Biochemist: A cysteine sits on a helix in the site we are looking at, with alanines and acidic residues nearby. It belongs to a DUF2148 domain-containing protein from the Terrabacteria group.

The target sequence is: MIYDERAIREAQALDIAQKMLVAARTAPKGKGVDVVECAVVDGDERETLACAMEAIGKERGHQFFLRDAGCVRRSQCVVLVGTRAKMQGLNCGYCGFPTCGQKPAEAPCEINAVDVGIALGSAVSRAQLYGVDTRIMFSAGTAAARLGLLGEEVGQVYAIPVSISSKSPFFDRG

The starting design, a helical minibinder of 65 residues, is: GEKRRLERELRATLRALQRASRSRRIHRFARLANMMIDQGLLNPRVLRRLIERASRKLRRALAAQ

In silico complex, binder last:
Amino acid sequence: MIYDERAIREAQALDIAQKMLVAARTAPKGKGVDVVECAVVDGDERETLACAMEAIGKERGHQFFLRDAGCVRRSQCVVLVGTRAKMQGLNCGYCGFPTCGQKPAEAPCEINAVDVGIALGSAVSRAQLYGVDTRIMFSAGTAAARLGLLGEEVGQVYAIPVSISSKSPFFDRG
Amino acid sequence: GEKRRLERELRATLRALQRASRSRRIHRFARLANMMIDQGLLNPRVLRRLIERASRKLRRALAAQ
Repeated sequence: MIYDERAIREAQALDIAQKMLVAARTAPKGKGVDVVECAVVDGDERETLACAMEAIGKERGHQFFLRDAGCVRRSQCVVLVGTRAKMQGLNCGYCGFPTCGQKPAEAPCEINAVDVGIALGSAVSRAQLYGVDTRIMFSAGTAAARLGLLGEEVGQVYAIPVSISSKSPFFDRG
Repeated sequence: GEKRRLERELRATLRALQRASRSRRIHRFARLANMMIDQGLLNPRVLRRLIERASRKLRRALAAQ
């Protein structure tokens, strides 16, 4: 068999993205309680995500959402990493409320936010081994959270588009 | 045609969803989906995905009553 690289590119990006999910899952967590959720989107779900990013960008006047939607469309797939607002029970106060019992249910737990950041870094670091282009995107994460792509309870989401090309779409000049 | 039919179906589902739930997340989702329709750029495949997602949210909201 001859495997034309252009024809297998999407499958290779998805394979790499799956390895990024492993890196996100195995990343250290602060208390050892793992409330991180991960997925990969492609095809129609990637286009739905891009459309949602454009709508949010227009509503909020955030031009970078539109630029980033273009990057999502040019990518092969998008890794999503997010967390629940579920409290860790440490009463650390890092979220700005003195105890976990005083934190509103919808307010994020700061420890969970740190765990997401570590998971994102681990995933991007793994992607570097394979030479793909990535960028951590708040904009795509916001749209994914509003769409509920990681579940209704996962309100803090970040996205990592994965691209295989000779010129990274993430270095466009504005 | 098919696009306008799907847009009508999605709007109807979103109206039912907003009536069935007081959740801020549900209402933010419904507003987002309506804004996407208003932009006029959705193709039928994306519209079907949104209908599926809205319908799942509606079923969950009704089961919680």

Structural biologist: Every structure and effect on binding here comes from prediction, so take them as plausible estimates and not as measurements. Each design is compared with the parent sequence, meaning the best one so far.

Biochemist: Is Q39→R in the binder a gain or a loss for binding, in your view?

Structural biologist: A predicted loss. Q39, on the binder's second helix, rests against target A55. Arginine gives up that contact and lies against target K58, where the pairing of positive side chains may be unfavorable. Glutamine stays.

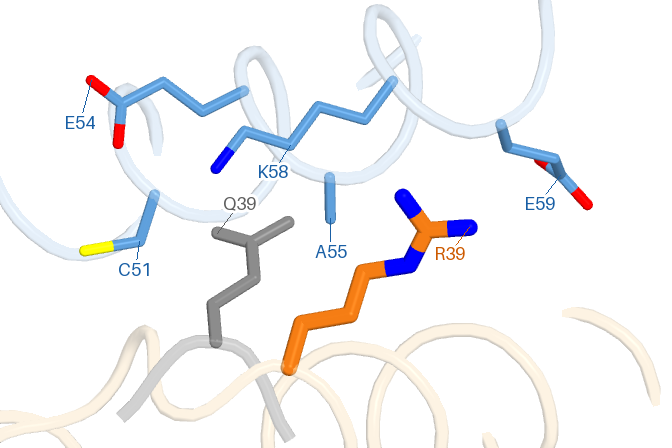
Q39→R, with the old side chain in gray, the new one in orange, and target residues including A55 and K58 in blue. These views use one predicted model apiece and draw its polar contacts as dashes; some don't hold up in repeat predictions, and the text doesn't count them.

Biochemist: Give me a call on A63→E: keep, cut, or indifferent?

Structural biologist: Indifferent; modelled binding is flat. This position is near the end of the binder's third helix, and neither side chain makes a lasting contact with the target. Alanine stays.

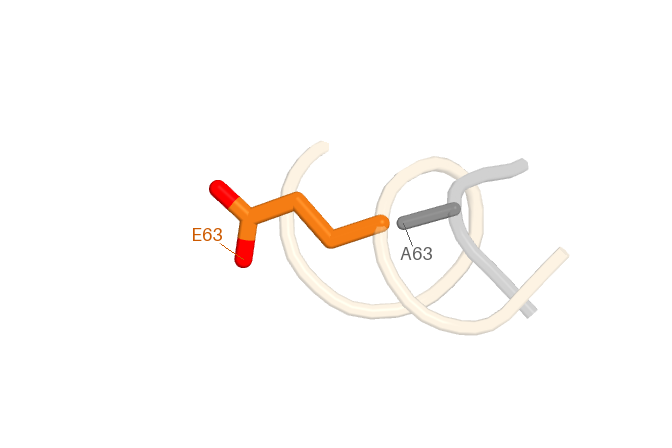
A63→E, with no target residue near enough to be drawn.

Biochemist: What is the expected affinity change for L32→I?

Structural biologist: A large predicted decrease. L32, on the binder's second helix, nestles among target A52, I56, R146 and L147. Isoleucine loses L147, and binder R53 comes away from target L149. The isomers are similarly hydrophobic, so branching closer to the backbone probably spoils the fit.

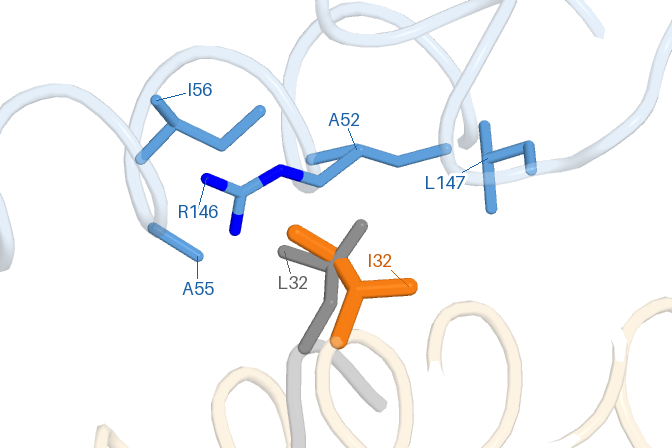
L32→I among target A52, I56, R146 and L147.

Biochemist: Does L32→W come out as a gain or a loss?

Structural biologist: Seemingly a heavy loss in the prediction. Where leucine has a defined seat, the tryptophan design has no reliable placement on the target. The indole ring may be too bulky for that space.

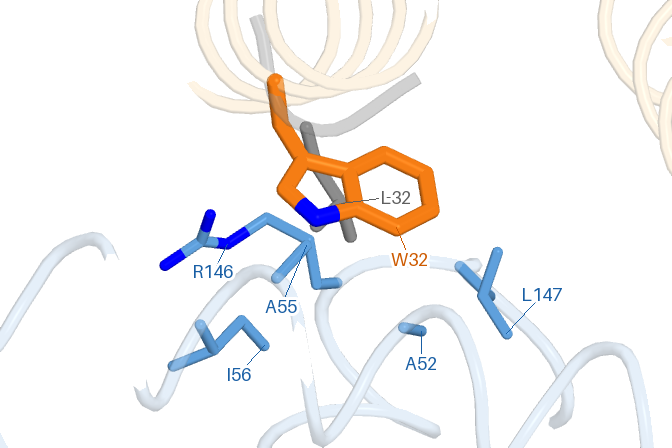
L32→W with target A52, I56, R146 and L147.

Biochemist: Keep, cut, or indifferent for F29→V?

Structural biologist: Cut; computed binding worsens sharply. F29, on the binder's second helix, lies against target L147, and so does valine. However, binder R25 loses its hydrogen bond to the target's E152 backbone, and binder L50 and R53 leave target T48 and L149, respectively. Binder L41 picks up target C51, E54 and A55, suggesting that the interface shifts without the ring.

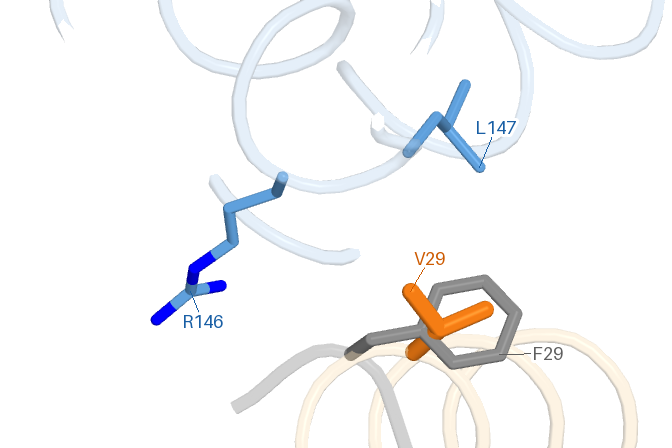
F29→V beside target R146 and L147.

Biochemist: How is affinity expected to change with V46→E?

Structural biologist: It is predicted to fall steeply. V46, on the binder's third helix, sits against target E47 and T48, whereas this design finds no dependable bound arrangement. A carboxylate is probably unwelcome so near the target's acidic D44 and E47.

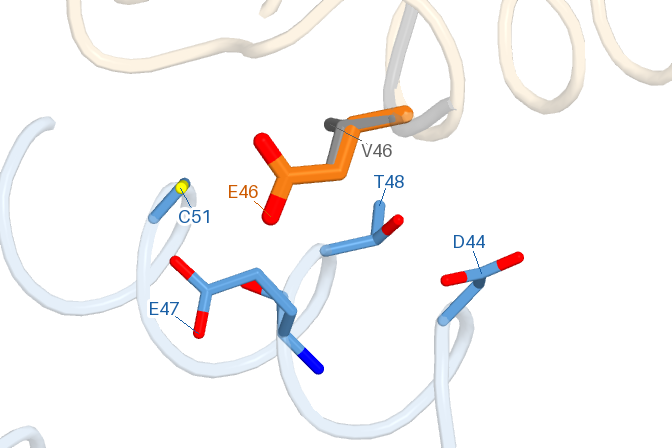
V46→E laid onto the parent's pose, with target D44, E47, T48 and C51.

Biochemist: Would you call F29→I a gain or a loss?

Structural biologist: A large loss, as modelled. Isoleucine still reaches target L147, and binder L41 gains target A55, but binder L50 and R53 again lose target T48 and L149. Merely touching L147 seems insufficient; the broad phenyl ring may help position the neighboring helix.

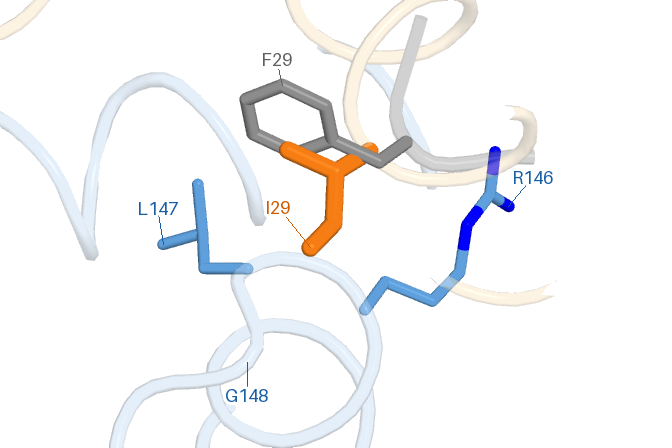
F29→I near target R146, L147 and G148.

Biochemist: Your call on L32→A?

Structural biologist: Cut; predicted binding is far weaker, and the binder's position becomes uncertain. A methyl group presumably cannot fill the space leucine occupies between target A52, I56, R146 and L147.

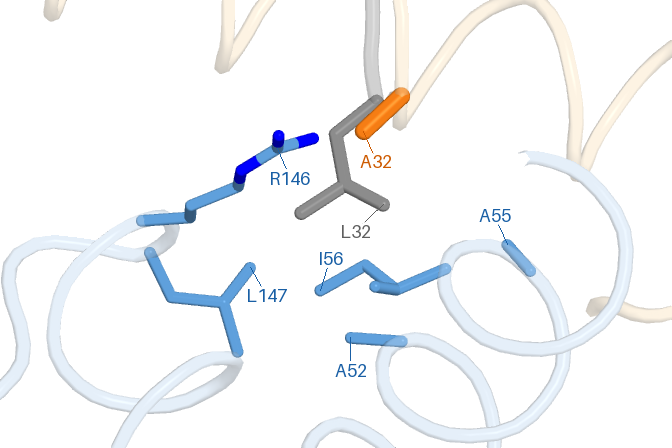
L32→A laid onto the parent's pose, with target A52, I56, R146 and L147.

Biochemist: What should M36→F do to affinity?

Structural biologist: A large decrease is expected. M36, on the binder's second helix, covers that target cysteine, C51, and its neighbor A52. With phenylalanine, no convincing complex emerges. Flexible methionine may follow the helix surface in a way a rigid ring cannot.

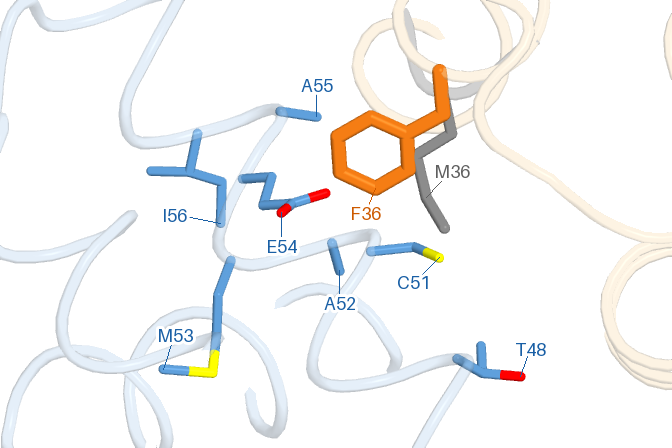
M36→F laid onto the parent's pose, with target residues including C51 and A52.

Biochemist: Is the R28→L design a gain or a loss?

Structural biologist: A severe predicted loss. R28, on the binder's second helix, only grazes target R146, yet the leucine design cannot be placed with confidence. So faint a contact does not explain the result.

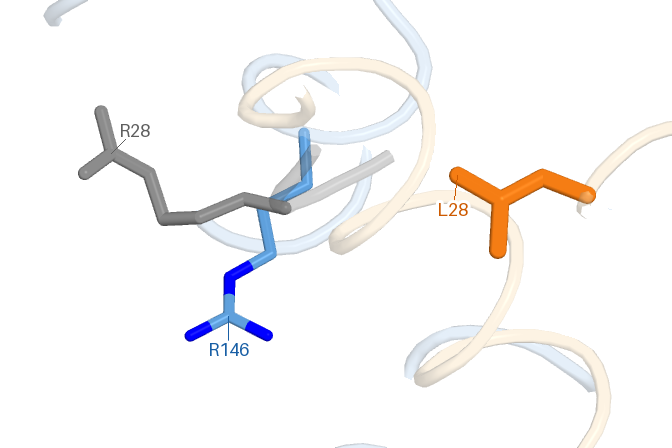
R28→L laid onto the parent's pose, beside target R146.

Biochemist: And L32→R: keep, cut, or indifferent?

Structural biologist: Cut; modelled binding worsens greatly. Leucine's contacts give way to an uncertain pose, plausibly because a charge is costly to bury beside target I56 and L147. Like the other replacements here, arginine lacks leucine's combination of shape and nonpolar character.

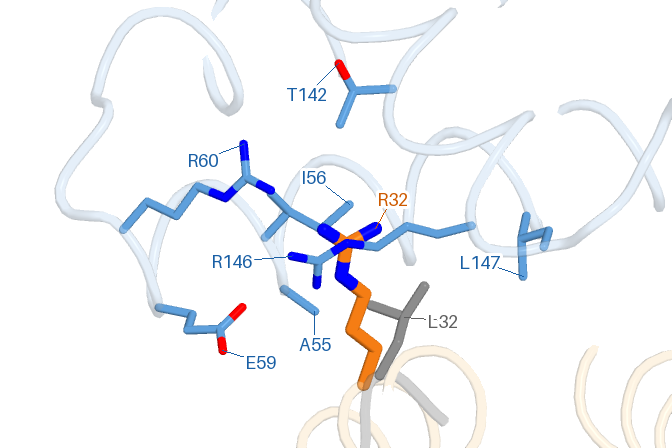
L32→R laid onto the parent's pose, with target residues including I56, E59, R146 and L147.

Biochemist: What is the expected affinity change for Q39→E?

Structural biologist: None to speak of in the prediction. Glutamate trades the contact with target A55 for packing and a salt bridge with target K58. The changes may cancel, since exposed ion pairs often contribute little. The parent sequence is still the starting one.

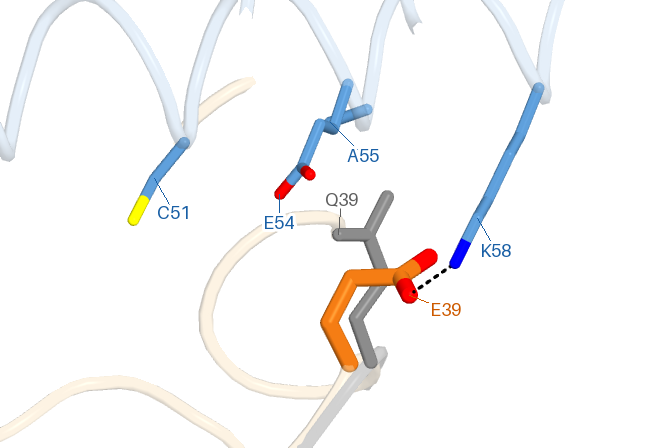
Q39→E with target C51, E54, A55 and K58.

Biochemist: Gain or loss for L41→Y?

Structural biologist: A predicted gain, and it enters the parent sequence. L41, in the loop between the binder's second and third helices, just brushes target E54. Tyrosine has no consistent target contact in this design, so the contacts leave the improvement unexplained.

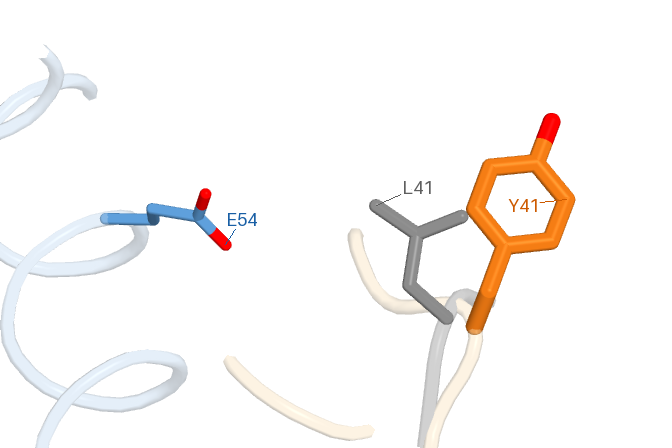
L41→Y near target E54.

Biochemist: Give me a call on R28→E, with Y41 in place.

Structural biologist: Keep; computed binding improves. In this background, either residue uses its backbone to hydrogen-bond with target R146, while the substitution costs binder R53 a hydrogen bond to the target's G148 backbone. My inference is that a negative charge suits the surroundings of R146 better than a positive one. The parent sequence now carries E28 and Y41.

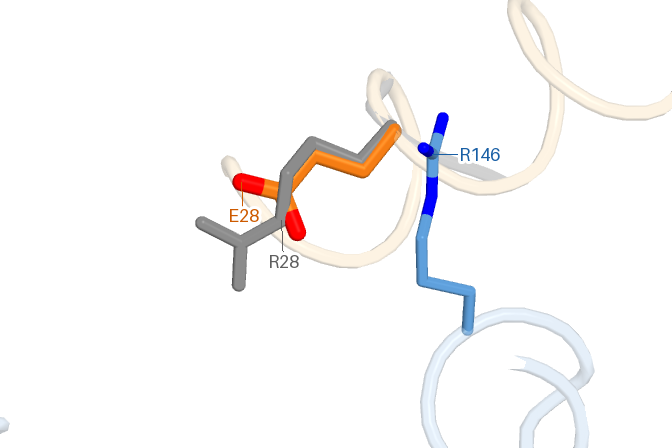
R28→E beside target R146.

Biochemist: Which way is affinity expected to go with F29→E?

Structural biologist: Far down, by the prediction. Glutamate still meets target L147, but binder E28 loses its hydrogen bond to target R146, binder K57 loses its bond to the L147 backbone, and binder R53 leaves target L149. R53 bonds to the L147 backbone instead, and binder M35 and Q39 gain target A55 and K58, respectively. Apparently none of this replaces the large nonpolar ring.

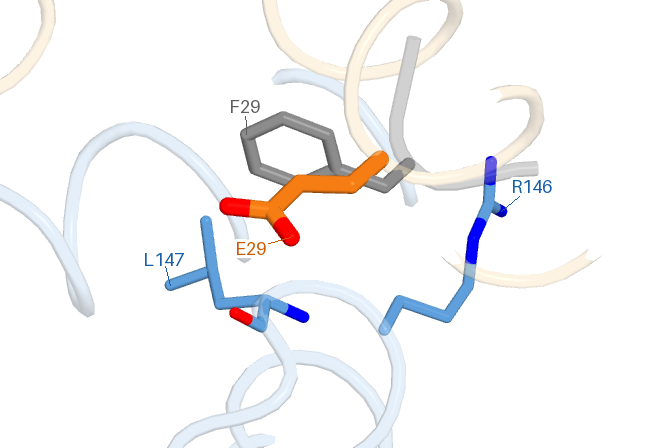
F29→E with target R146 and L147.

Biochemist: Do you see a gain or a loss in R60→K?

Structural biologist: Seemingly neither; the prediction is a wash. The substitution preserves the positive charge on the binder's third helix, and neither residue engages the target steadily. Arginine stays.

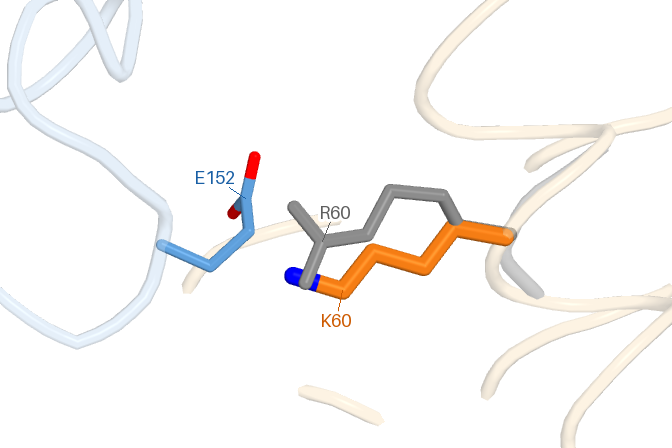
R60→K with target E152.

Biochemist: Would you keep or cut L42→P?

Structural biologist: I am indifferent; predicted binding is about level. L42, in the binder's loop, leans on target C51, which proline hardly reaches. Meanwhile binder Y41 settles against target E54 and K58, perhaps compensating. The parent sequence retains leucine.

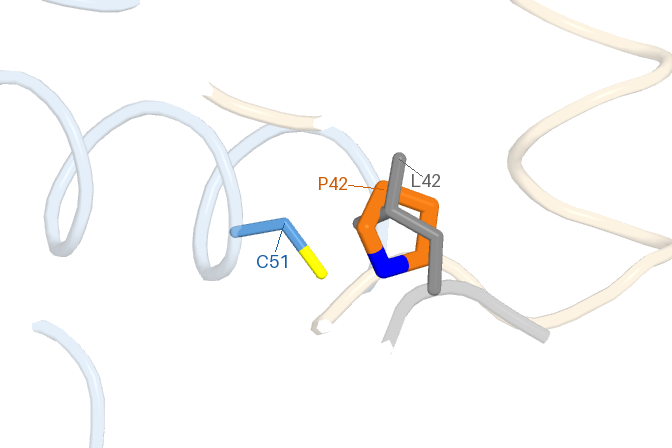
L42→P beside target C51.

Biochemist: What affinity change do you expect from E28→Y?

Structural biologist: A large computed decrease. The backbone hydrogen bond to target R146 disappears and tyrosine finds no steady partner, although binder M35 gains target A55. Together with the leucine design, this suggests that the position prefers a charged side chain to a hydrophobic or aromatic one.

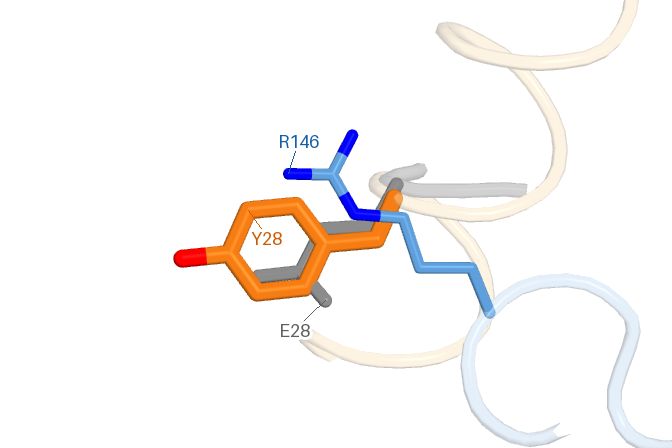
E28→Y near target R146.

Biochemist: Is M35→A a gain or a loss, in your view?

Structural biologist: A gain, as modelled, and it is carried forward. M35, on the binder's second helix, lies against target E59, whereas alanine only skims target A55. Binder E28 now rests against target R146, and binder Q39 hydrogen-bonds to the target's C51 backbone. Binder R31 loses a salt bridge with target E59 but also escapes the like charge of R146. The smaller side chain may let the helix seat more comfortably.

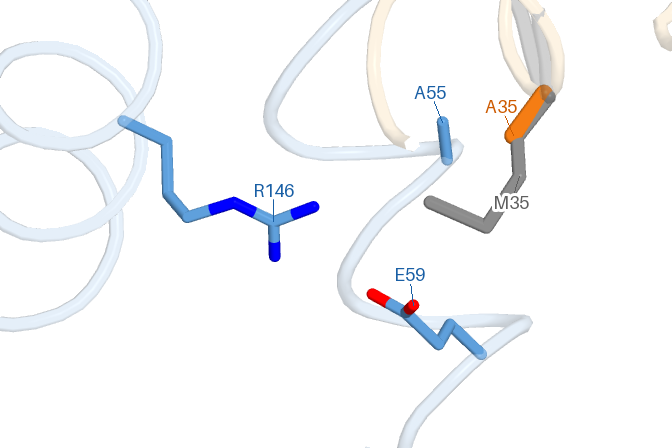
M35→A with target A55, E59 and R146.

Biochemist: Which design ranks best overall?

Structural biologist: The one with R28→E/M35→A/L41→Y. Its predicted binding is far better than that of the start, and its interface is modelled with confidence.

Its sequence is: GEKRRLERELRATLRALQRASRSRRIHEFARLANAMIDQGYLNPRVLRRLIERASRKLRRALAAQ

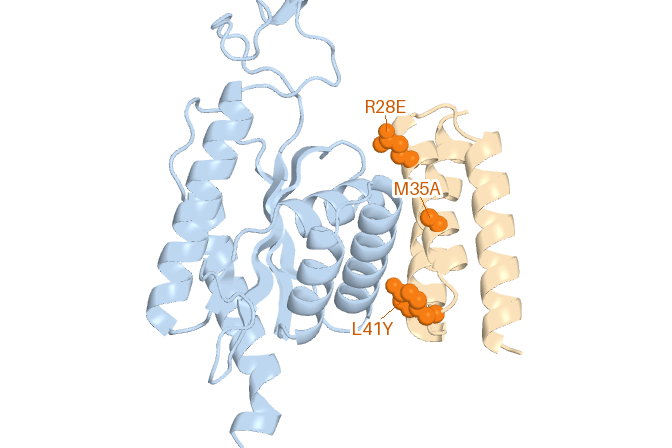
The whole final complex, with the target in pale blue, the binder in pale orange, and the side chains from R28→E/M35→A/L41→Y as orange spheres.

Biochemist: So what does this target want from a binder?

Structural biologist: The predictions favor a closely fitted nonpolar center. That means leucine at binder position 32 among target A52, I56, R146 and L147, phenylalanine at 29 against target L147, methionine at 36 over target C51 and A52, and valine at 46 against target E47 and T48.

Around that center, they favor glutamate at binder position 28 beside target R146, a small residue at 35, and tyrosine at 41, which hydrogen-bonds to target E54 in the final complex. Glutamine and glutamate fare similarly at 39, as do leucine and proline at 42. Binder R45 and R49 form salt bridges with target D44, binder K57 pairs with target E152, and binder R25 bonds to the target backbone, though no design tests these residues directly.

The predictions argue against changing the size or branching of binder L32, replacing the ring at 29 with a smaller side chain, or putting charge into the center. They also disfavor phenylalanine at 36, leucine or tyrosine at 28, and arginine at 39 next to target K58.